Redesigning a minibinder against the formate dehydrogenase iron-sulfur subunit

The target is the formate dehydrogenase iron-sulfur subunit, possibly one domain of it, shown here as a single chain: MPVFVKDNEKCVGCLICMFACGRAHQAAGLESSCIKVRSQGGISRGFSVFVCRGCDDPPCARACPEDALIVRKTGGVLLKEERCTGCGYCVKACILDAIGWNNGKNKPVICIQCGECAKSCHYKVLEFVRK
The starting design is a 94-residue minibinder: QRALMRKIYHRKPNMSEKSMMDFLLILDKQILAYLENGPEAKPIDKEKYEKIRKELNISEEEFKQLVKGEAEILKENGPEAIKELKKNIKFYNQ

The two are predicted to dock like this:
Amino acid sequence: MPVFVKDNEKCVGCLICMFACGRAHQAAGLESSCIKVRSQGGISRGFSVFVCRGCDDPPCARACPEDALIVRKTGGVLLKEERCTGCGYCVKACILDAIGWNNGKNKPVICIQCGECAKSCHYKVLEFVRK
Amino acid sequence: QRALMRKIYHRKPNMSEKSMMDFLLILDKQILAYLENGPEAKPIDKEKYEKIRKELNISEEEFKQLVKGEAEILKENGPEAIKELKKNIKFYNQ
């Protein structure tokens, strides 16, 4: 079930969604979040929120030299940790910058579609849809 | 509330991840204290609170405004939003 950005204009940059993502993956730190919040520059501009889209033909999987990112039938990928060498090519390949990094494991943090980021958002920027 | 958060980020555009996390976690703790003990709740971690305020040049009034604004939104969103805030605080509070 996808998480998506419902109303980007309501984001205030509190980053609680990133905290929630790190918690869901048992990986402390902002860099371990796969959902990203970026300031759009200047004082008067808003924020941009990026979340994994669950791509059907994911560039992150295509970039992995060890085939550690298995394409899901419903879109997106699953990480086979035993295959991952920690090269980071998947992070660079994601057009949404929606792959986190676990420094302790030296491995990517991949969206598991858990919805914790949306549940934590105070301003209803994100929505989690179950079918 | 967005304008105030952006002003703070603009004051320290090269803020380290650690400083940003410290600021946001102290803010979250104060939001929870506001919700549980009211608008006059004292700083949970006074020493760290003062250090972060000085590091980021945040006045007590600015900090109180951030806390109040966020707490009022959480009240409107209901108890599940407060529960999620508590989970984050517990996980990141060492």
């Amino acid at each position: 079930m996808p998480v998506f950005v419902k109303d980007n204009e309501k984001c205030v940059g509190c980053l609680i969604c990133m905290f929630a993502c790190g918690r869901a993956h048992q990986a402390a730190g902002l860099e371990s979040s796969c959902i990203k919040v970026r300031s759009q520059g200047g004082i008067s501009r808003g924020f941009s929120v990026f979340v994994c889209r669950g791509c059907d033909d994911p560039p992150c999987a295509r970039a992995c030299p060890e085939d550690a990112l298995i394409v899901r039938k419903t879109g997106g990928v699953l990480l086979k940790e035993e295959r991952c060498t920690g090269c980071g090519y998947c992070v660079k390949a994601c057009i949404l910058d929606a792959i986190g990094w676990n420094n302790g494991k030296n491995k990517p943090v991949i969206c598991i579609q858990c919805g914790e980021c949306a549940k934590s958002c105070h301003y209803k920027v994100l929505e989690f849809v179950r079918k | 509330q967005r304008a105030l958060m952006r002003k703070i980020y603009h004051r320290k555009p090269n803020m380290s991840e650690k400083s940003m996390m410290d600021f946001l976690l102290i803010l979250d703790k104060q939001i929870l204290a506001y919700l549980e003990n009211g608008p006059e709740a004292k700083p949970i971690d006074k020493e760290k609170y003062e250090k972060i305020r000085k590091e980021l040049n945040i006045s007590e009034e600015e900090f109180k405004q951030l806390v109040k604004g966020e707490a009022e939104i959480l009240k409107e969103n209901g108890p599940e939003a407060i529960k999620e805030l508590k989970k984050n605080i517990k996980f990141y509070n060492q």
Everything said here about structure and binding comes from computation, and none of it has been measured.

The first round makes three changes to the starting design, which is the first incumbent: P13Y at the end of helix 1, and M20L and L24H on helix 2. P13 touches nothing steadily, M20 packs on the target's L15 and L30, and L24 packs on the target's C14, L15 and F19. What P13Y + M20L + L24H does, basically, is boost predicted binding, and the trio becomes the new incumbent. In the model, Y13 reaches the target's F47, L20 keeps L30 but leaves L15, and H24 hydrogen-bonds to the backbone of C14 while still packing on C14 and F19. A likely reason is that histidine adds a polar contact that leucine cannot make, though the three changes are not separated.

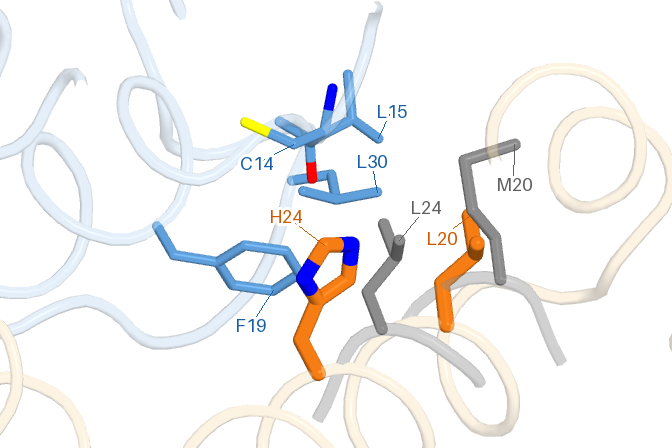
Close-up of L24H and M20L near the target's C14, L15, F19 and L30, with the old side chains gray, the new ones orange and the target's residues blue. Dashes in these pictures mark polar contacts in a single prediction; the text goes by what most predictions agree on, which may be fewer bonds.

The next round takes L74A on helix 4 with K87Q and Y92I on helix 5. L74 packs on the target's H122. K87 packs on the target's R23 despite sharing its positive charge, and Y92 packs on F19 and A28 and hydrogen-bonds to the backbone of F19. Relative to the incumbent, L74A + K87Q + Y92I is predicted to weaken the association with the target severely, so the incumbent stays. The model no longer settles on a reliable docked arrangement, so there are no new contacts to read. One plausible factor is that isoleucine lacks the hydroxyl that tyrosine uses for its hydrogen bond.

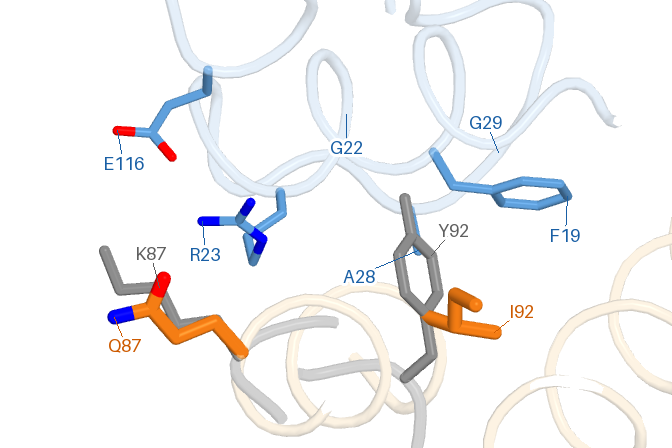
Y92I and K87Q, laid onto the earlier design's pose, near the target's F19, R23 and A28.

Now come K12N on helix 1, E70D on helix 4 and F91M on helix 5. K12 hydrogen-bonds to the backbone of the target's G13 and C14 and packs on C14 and L15. E70 hydrogen-bonds to H122 and Y123 and packs on Y123, while F91 packs on R23, Q26 and A28. The interaction made by the K12N + E70D + F91M variant is predicted to lose a great deal of strength against the incumbent, which is kept. No trustworthy placement of the binder emerges. Asparagine and aspartate are both shorter than the residues they replace, which may put their partners out of reach.

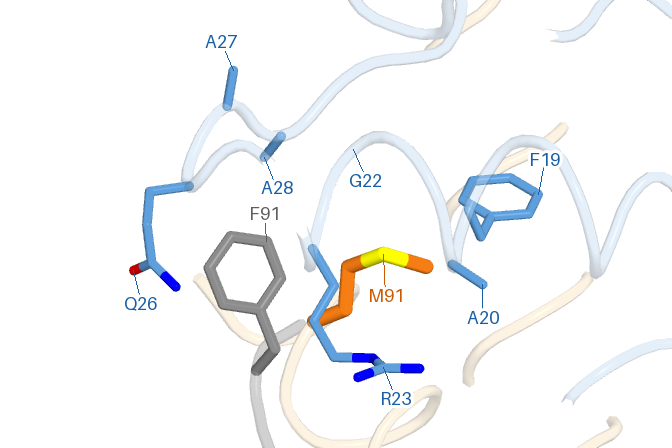
F91M, laid onto the earlier design's pose, near the target's R23, Q26 and A28.

This round combines Y9M and H10L on helix 1 with N88Y on helix 5. Y9 packs on the target's V12, G13 and C14. H10 hydrogen-bonds to S39 and packs on G42 and I43, and N88 hydrogen-bonds to R23. Note: Y9M + H10L + N88Y is expected to weaken the complex with the target by a wide margin, and the incumbent remains. The docked position becomes too uncertain to interpret. Leucine cannot hydrogen-bond through its side chain as histidine does, which may contribute.

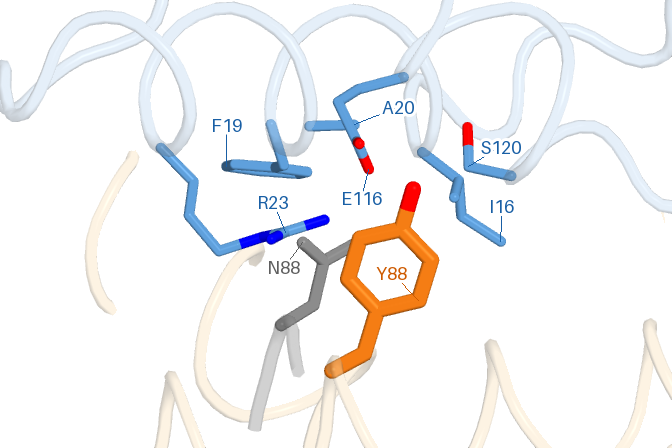
N88Y near the target's I16, F19, R23 and S120.

E70D on helix 4 returns, now with E84D and K87I on helix 5. E70 holds the target's H122 and Y123 as before. E84 forms a salt bridge with R23 and packs on K119, but lies near the like-charged E116; K87 packs on R23. What E70D + E84D + K87I does, basically, is reduce predicted binding drastically, so the incumbent is unchanged. Once more the prediction offers no dependable pose. Both aspartates keep the negative charge on a shorter side chain, so lost reach is a reasonable guess.

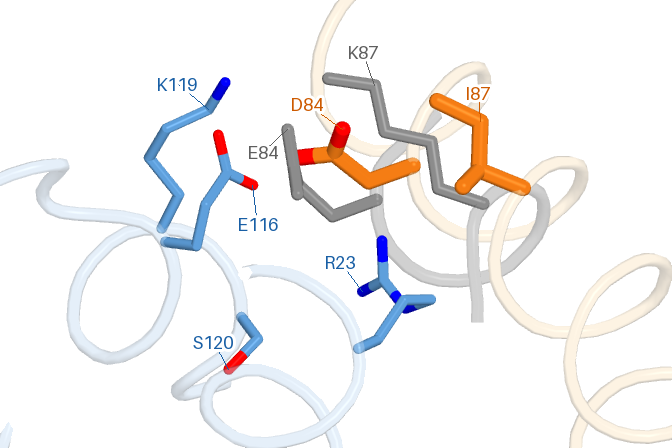
E84D and K87I near the target's R23, E116, K119 and S120.

The following round brings R6K and K7N on helix 1 and M21G on helix 2. R6 hydrogen-bonds to the backbone of the target's E9 and C11 and packs on V12. K7 hardly meets I43, and M21 packs on F19, A28 and G29. Relative to the incumbent, R6K + K7N + M21G is predicted not to alter the association with the target noticeably, and the incumbent is retained. K6 gives up the hydrogen bonds but packs on V12 and F47, N7 now packs on I43, and G21 only grazes F19. The binder's R2 also leaves Y123. Gains and losses may roughly cancel.

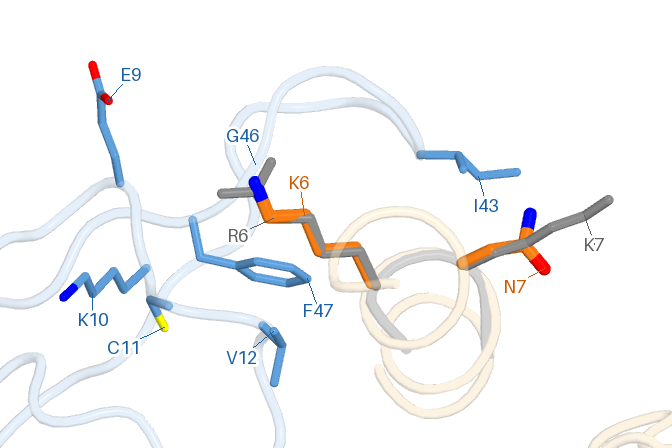
R6K and K7N near the target's E9, C11, V12, I43 and F47.

Three changes come next: M15K in the loop after helix 1, D28H on helix 2 and E84Y on helix 5. M15 has no steady partner, D28 lightly touches the target's I16, and E84 has the salt bridge to R23, the packing on K119 and the uneasy proximity to E116. The interaction made by the M15K + D28H + E84Y variant is predicted to gain strength over the incumbent, and it takes over that role. K15 still touches nothing steadily, H28 lightly touches I16 and F19, and Y84 packs on E116, K119 and S120. Tyrosine trades the salt bridge for a broader surface and removes the repulsion from E116, which may help.

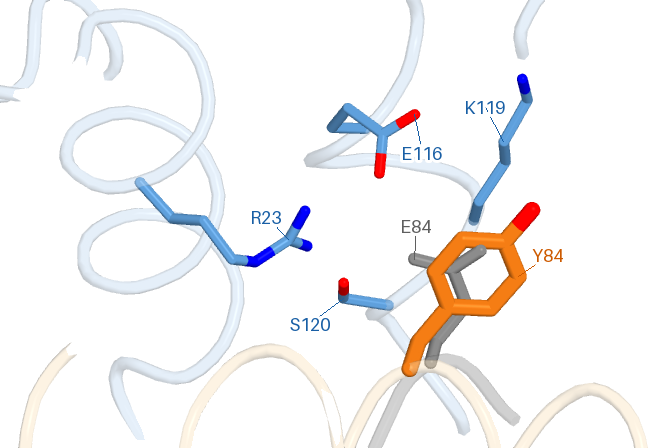
E84Y near the target's R23, E116, K119 and S120.

K12Y on helix 1 is now paired with I73L on helix 4. K12 hydrogen-bonds to the backbone of the target's G13 and packs on L15, while I73 packs on H122 and Y123. Note: K12Y + I73L is expected to leave the complex with the target essentially unchanged, so the incumbent stays. Y12 finds no steady partner and L73 keeps only Y123. Elsewhere, the binder's E17 and L20 gain F19 and H24 gains I16, while L20 and M21 leave L30. The new contacts may make up for those lost.

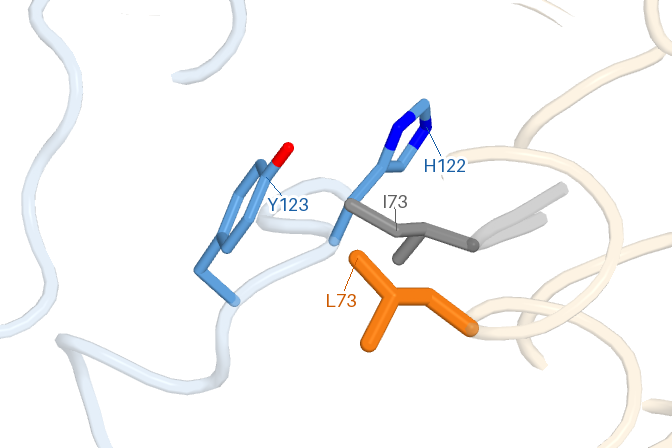
I73L near the target's H122 and Y123.

Y13F on helix 1 and E17W on helix 2 are tried together. Y13 packs on the target's S39. E17 packs on G29 and L30 and hydrogen-bonds to the backbone of L30, but sits near E31, which is also negative. What Y13F + E17W does, basically, is boost predicted binding, and the pair is carried forward as the new incumbent. F13 packs on L15, V37, R38, S39 and F47, and W17 packs on M18, F19, E31 and S33. Two aromatic side chains now cover a partly greasy surface, and the charge clash with E31 is gone; either could explain the gain.

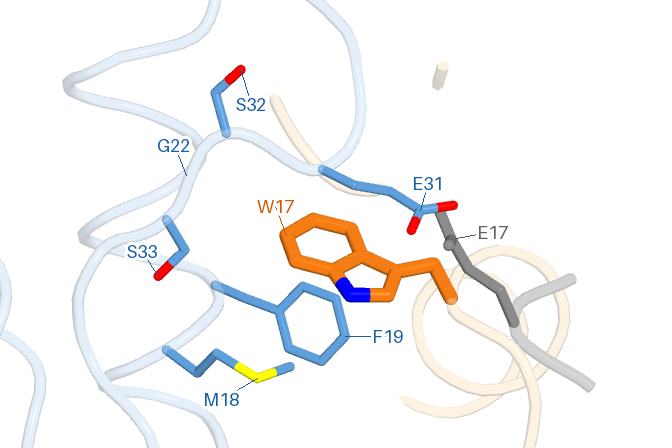
E17W near the target's M18, F19, E31 and S33, with the old binder laid onto the new pose.

R6Y on helix 1 joins N14K in the loop that follows. R6 hydrogen-bonds to the backbone of the target's E9 and C11 and packs on V12 and F47; N14 has no steady partner. Relative to the incumbent, R6Y + N14K is predicted to weaken the association with the target greatly, and the incumbent holds. The binder has no clear docked position. Tyrosine lacks arginine's positive charge and has fewer groups for hydrogen bonding, a possible cause.

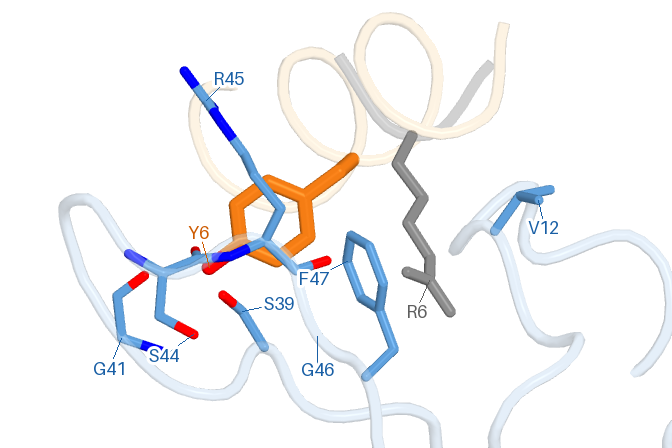
R6Y, laid onto the earlier design's pose, near the target's V12, S39, R45 and F47.

K12P and F13Y are neighbors on helix 1. K12 hydrogen-bonds to the backbone of the target's G13 and C14 and packs on C14, and F13 has its five packing partners, L15, V37, R38, S39 and F47. The interaction made by the K12P + F13Y variant is predicted to lose much of its strength against the incumbent, which stays in place. No convincing complex forms. Proline tends to disturb a helix, and it cannot replace lysine's hydrogen bonds.

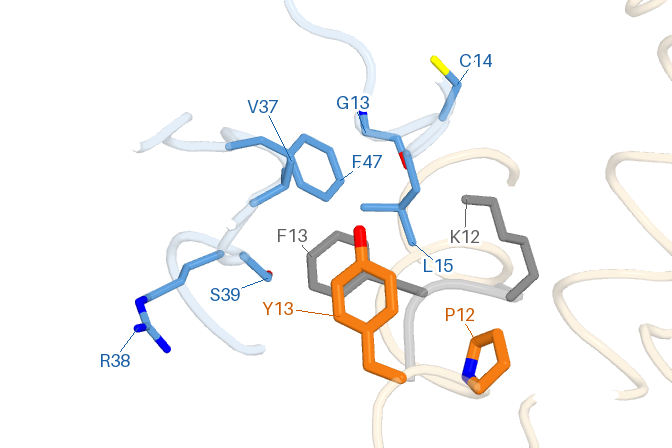
F13Y and K12P, laid onto the earlier design's pose, near the target's G13, C14, L15, V37 and F47.

R6Y comes back with H10N, also on helix 1. R6 has the contacts just described, and H10 packs on the target's F47. Note: R6Y + H10N is expected to weaken the complex with the target heavily, leaving the incumbent as it was. The modelled interface cannot be trusted enough to list contacts. Asparagine has no aromatic ring to set against F47, and R6's charge is lost as well.

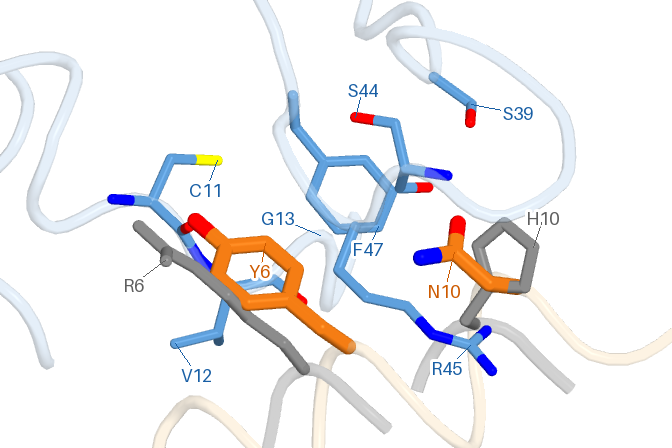
R6Y and H10N, laid onto the earlier design's pose, near the target's C11, V12, S39 and F47.

H10N is next combined with F13Y, so both changed side chains start out packed on the target's F47, with F13 also covering L15, V37, R38 and S39. What H10N + F13Y does, basically, is reduce predicted binding by a large amount, and the incumbent is kept. The binder's placement is again unresolved. Losing one ring and adding a polar hydroxyl to the other may both disfavor this greasy contact.

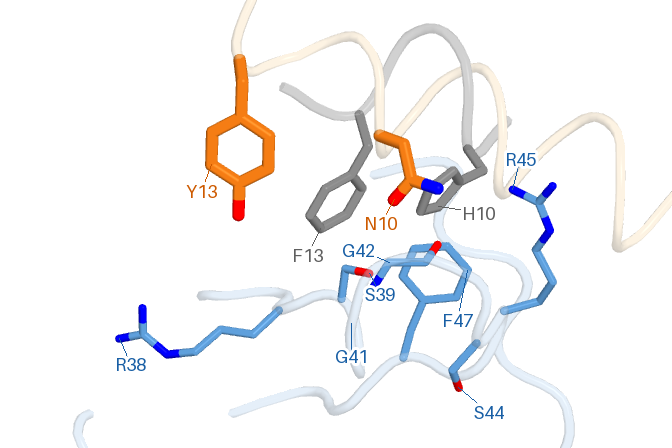
F13Y and H10N, laid onto the earlier design's pose, near the target's R38, S39 and F47.

R6Y, F13Y and N14K are then made at once. R6 and F13 have their usual partners around the target's V12 and F47, and N14 has none. Relative to the incumbent, R6Y + F13Y + N14K is predicted to weaken the association with the target profoundly, so nothing is carried forward. The prediction cannot place the binder with any certainty. Lost charge at position 6 is a candidate reason, but the set does not isolate it.

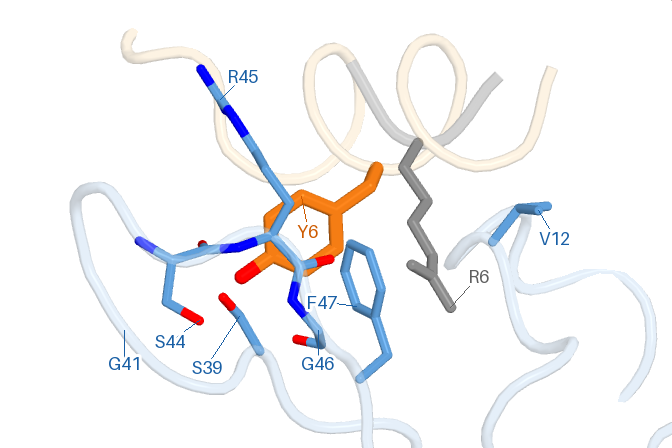
R6Y, laid onto the earlier design's pose, near the target's V12, S39, R45 and F47.

This round changes R6Y, H10N and F13Y, three helix 1 residues that all pack on the target's F47. The interaction made by the R6Y + H10N + F13Y variant is predicted to lose strength massively against the incumbent, which remains. No stable arrangement can be read. Three altered contacts around one phenylalanine may simply be too many.

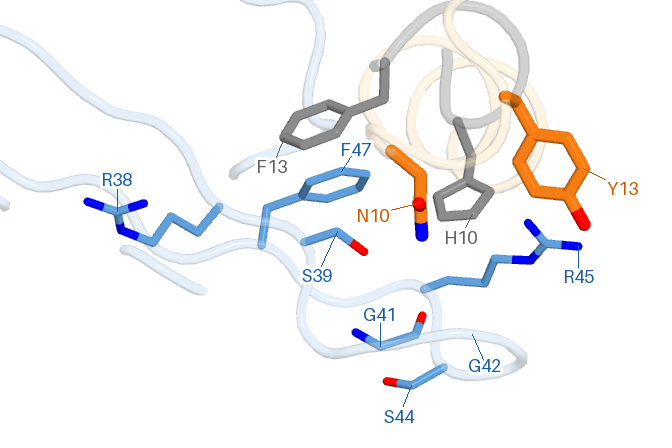
F13Y and H10N, laid onto the earlier design's pose, near the target's R38, S39 and F47.

F13Y now appears with P39K, a loop change at a residue with no steady target contact. F13 still packs on the target's L15, V37, R38, S39 and F47. Note: F13Y + P39K is expected to weaken the complex with the target very substantially, and the incumbent stands. The docking is left undefined. Because P39 does not touch the target, suspicion leans toward the added hydroxyl at position 13, but P39K could still act through the binder's own fold.

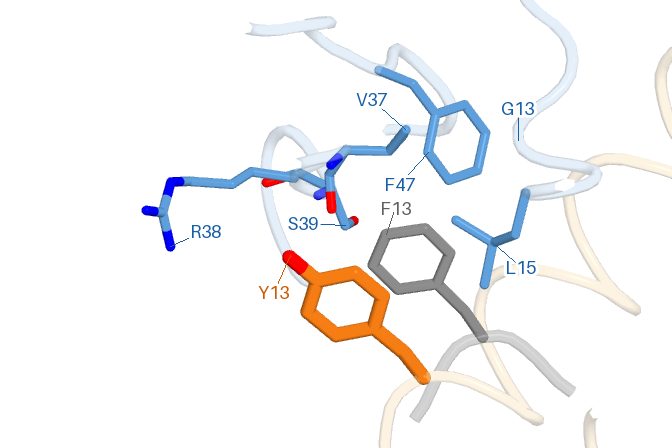
F13Y, laid onto the earlier design's pose, near the target's L15, V37, R38, S39 and F47.

R6Y and H10N on helix 1 are joined by K87E on helix 5. R6 and H10 keep their roles near the target's F47, and K87 packs on R23 with matching charge. What R6Y + H10N + K87E does, basically, is reduce predicted binding sharply, and the incumbent is unchanged. No reliable interface comes out of the model. Glutamate might have been expected to suit R23, so any benefit there does not make up for the rest.

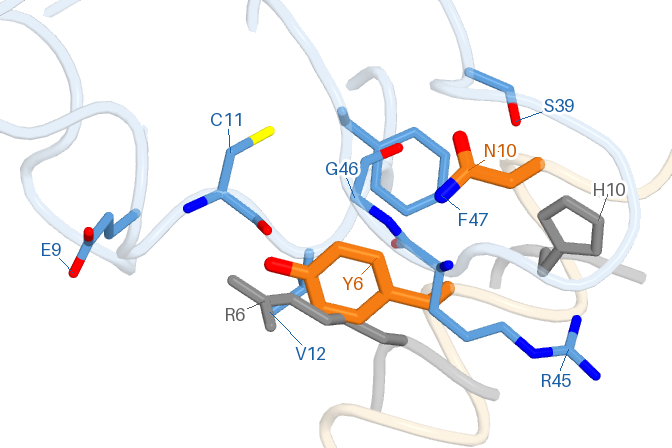
R6Y and H10N, laid onto the earlier design's pose, near the target's E9, C11, V12 and F47.

H10N and K87E are tried without R6Y, with the same starting contacts to the target's F47 and R23. Relative to the incumbent, H10N + K87E is still predicted to weaken the association with the target by a large margin, and the incumbent stays. The pose is too doubtful to interpret. R6Y is therefore not needed for the loss; the missing ring at position 10 may matter, though K87E is not ruled out.

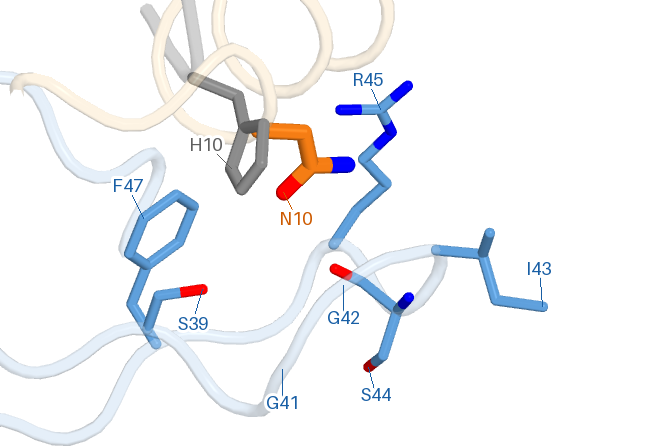
H10N, laid onto the earlier design's pose, near the target's S39, G42, I43 and F47.

F13Y on helix 1 is combined with L74F and N77S on helix 4. F13 has its five partners, L74 packs on the target's H122, and N77 hydrogen-bonds to the backbone of H122. The interaction made by the F13Y + L74F + N77S variant is predicted to lose strength badly against the incumbent, which is kept. Here the contacts can be read, in a shifted pose: Y13 hydrogen-bonds to the backbone of V37 and S39 but no longer packs on L15 or V37, F74 stays on H122, and S77 scarcely reaches it. The binder's R2, W17 and H24 also lose Y123, S33 and I16. The extra hydrogen bonds seem not to repay the lost packing.

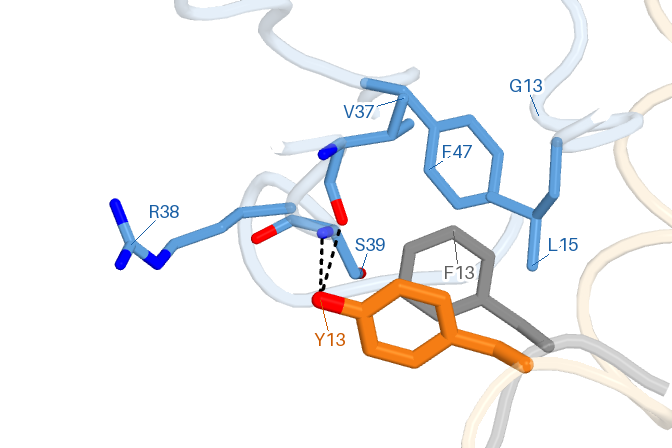
F13Y near the target's L15, V37, R38, S39 and F47.

The best design overall is therefore the one that brought in F13 and W17. It differs from the start by P13F, M15K, E17W, M20L, L24H, D28H and E84Y, and is predicted to bind far more strongly. Its sequence is: QRALMRKIYHRKFNKSWKSLMDFHLILHKQILAYLENGPEAKPIDKEKYEKIRKELNISEEEFKQLVKGEAEILKENGPEAIKYLKKNIKFYNQ

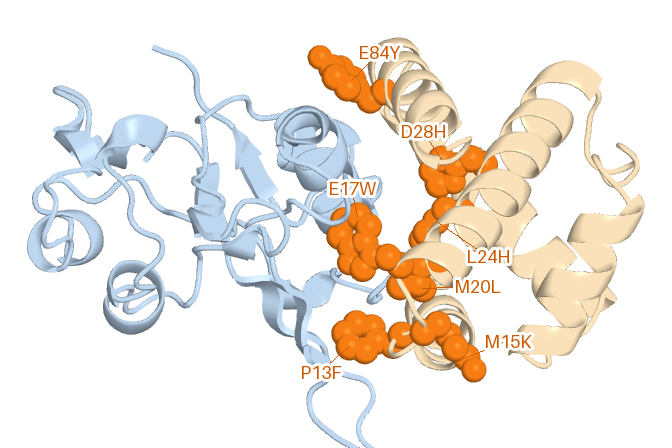
The whole final complex, with the target pale blue, the binder pale orange and the side chains that differ from the start shown as orange spheres.

What the predictions favor is a binder whose helix 1 covers the target's V12, L15 and F47. Position 13 is best served by phenylalanine; tyrosine was acceptable earlier, beside E17, but every return to it beside W17 came with a large loss, always with other changes present. Position 6 wants a long, positive side chain: arginine is the safe choice, lysine was tolerated in a mixed set, and tyrosine never did well. Histidine at position 10 is worth keeping, since neither leucine nor asparagine succeeded in any combination. Position 12 is less clear, because tyrosine was neutral there while the sets with asparagine or proline failed.

On helix 2, a broad aromatic at 17 avoids placing a negative charge near E31, and histidine at 24 can pair polar contact with packing. On helix 5, tyrosine at 84 looks better than an acid near E116, while F91 and Y92 are best left aromatic. Helix 4 supports H122 and Y123 through E70, I73, L74 and N77, where leucine at 73 seems harmless but shortening E70 appeared only in losing sets. The main things to avoid are shortened polar side chains, lost aromatic rings and several changes at once to residues already in contact. Since most changes came in groups, these are leanings to test one at a time.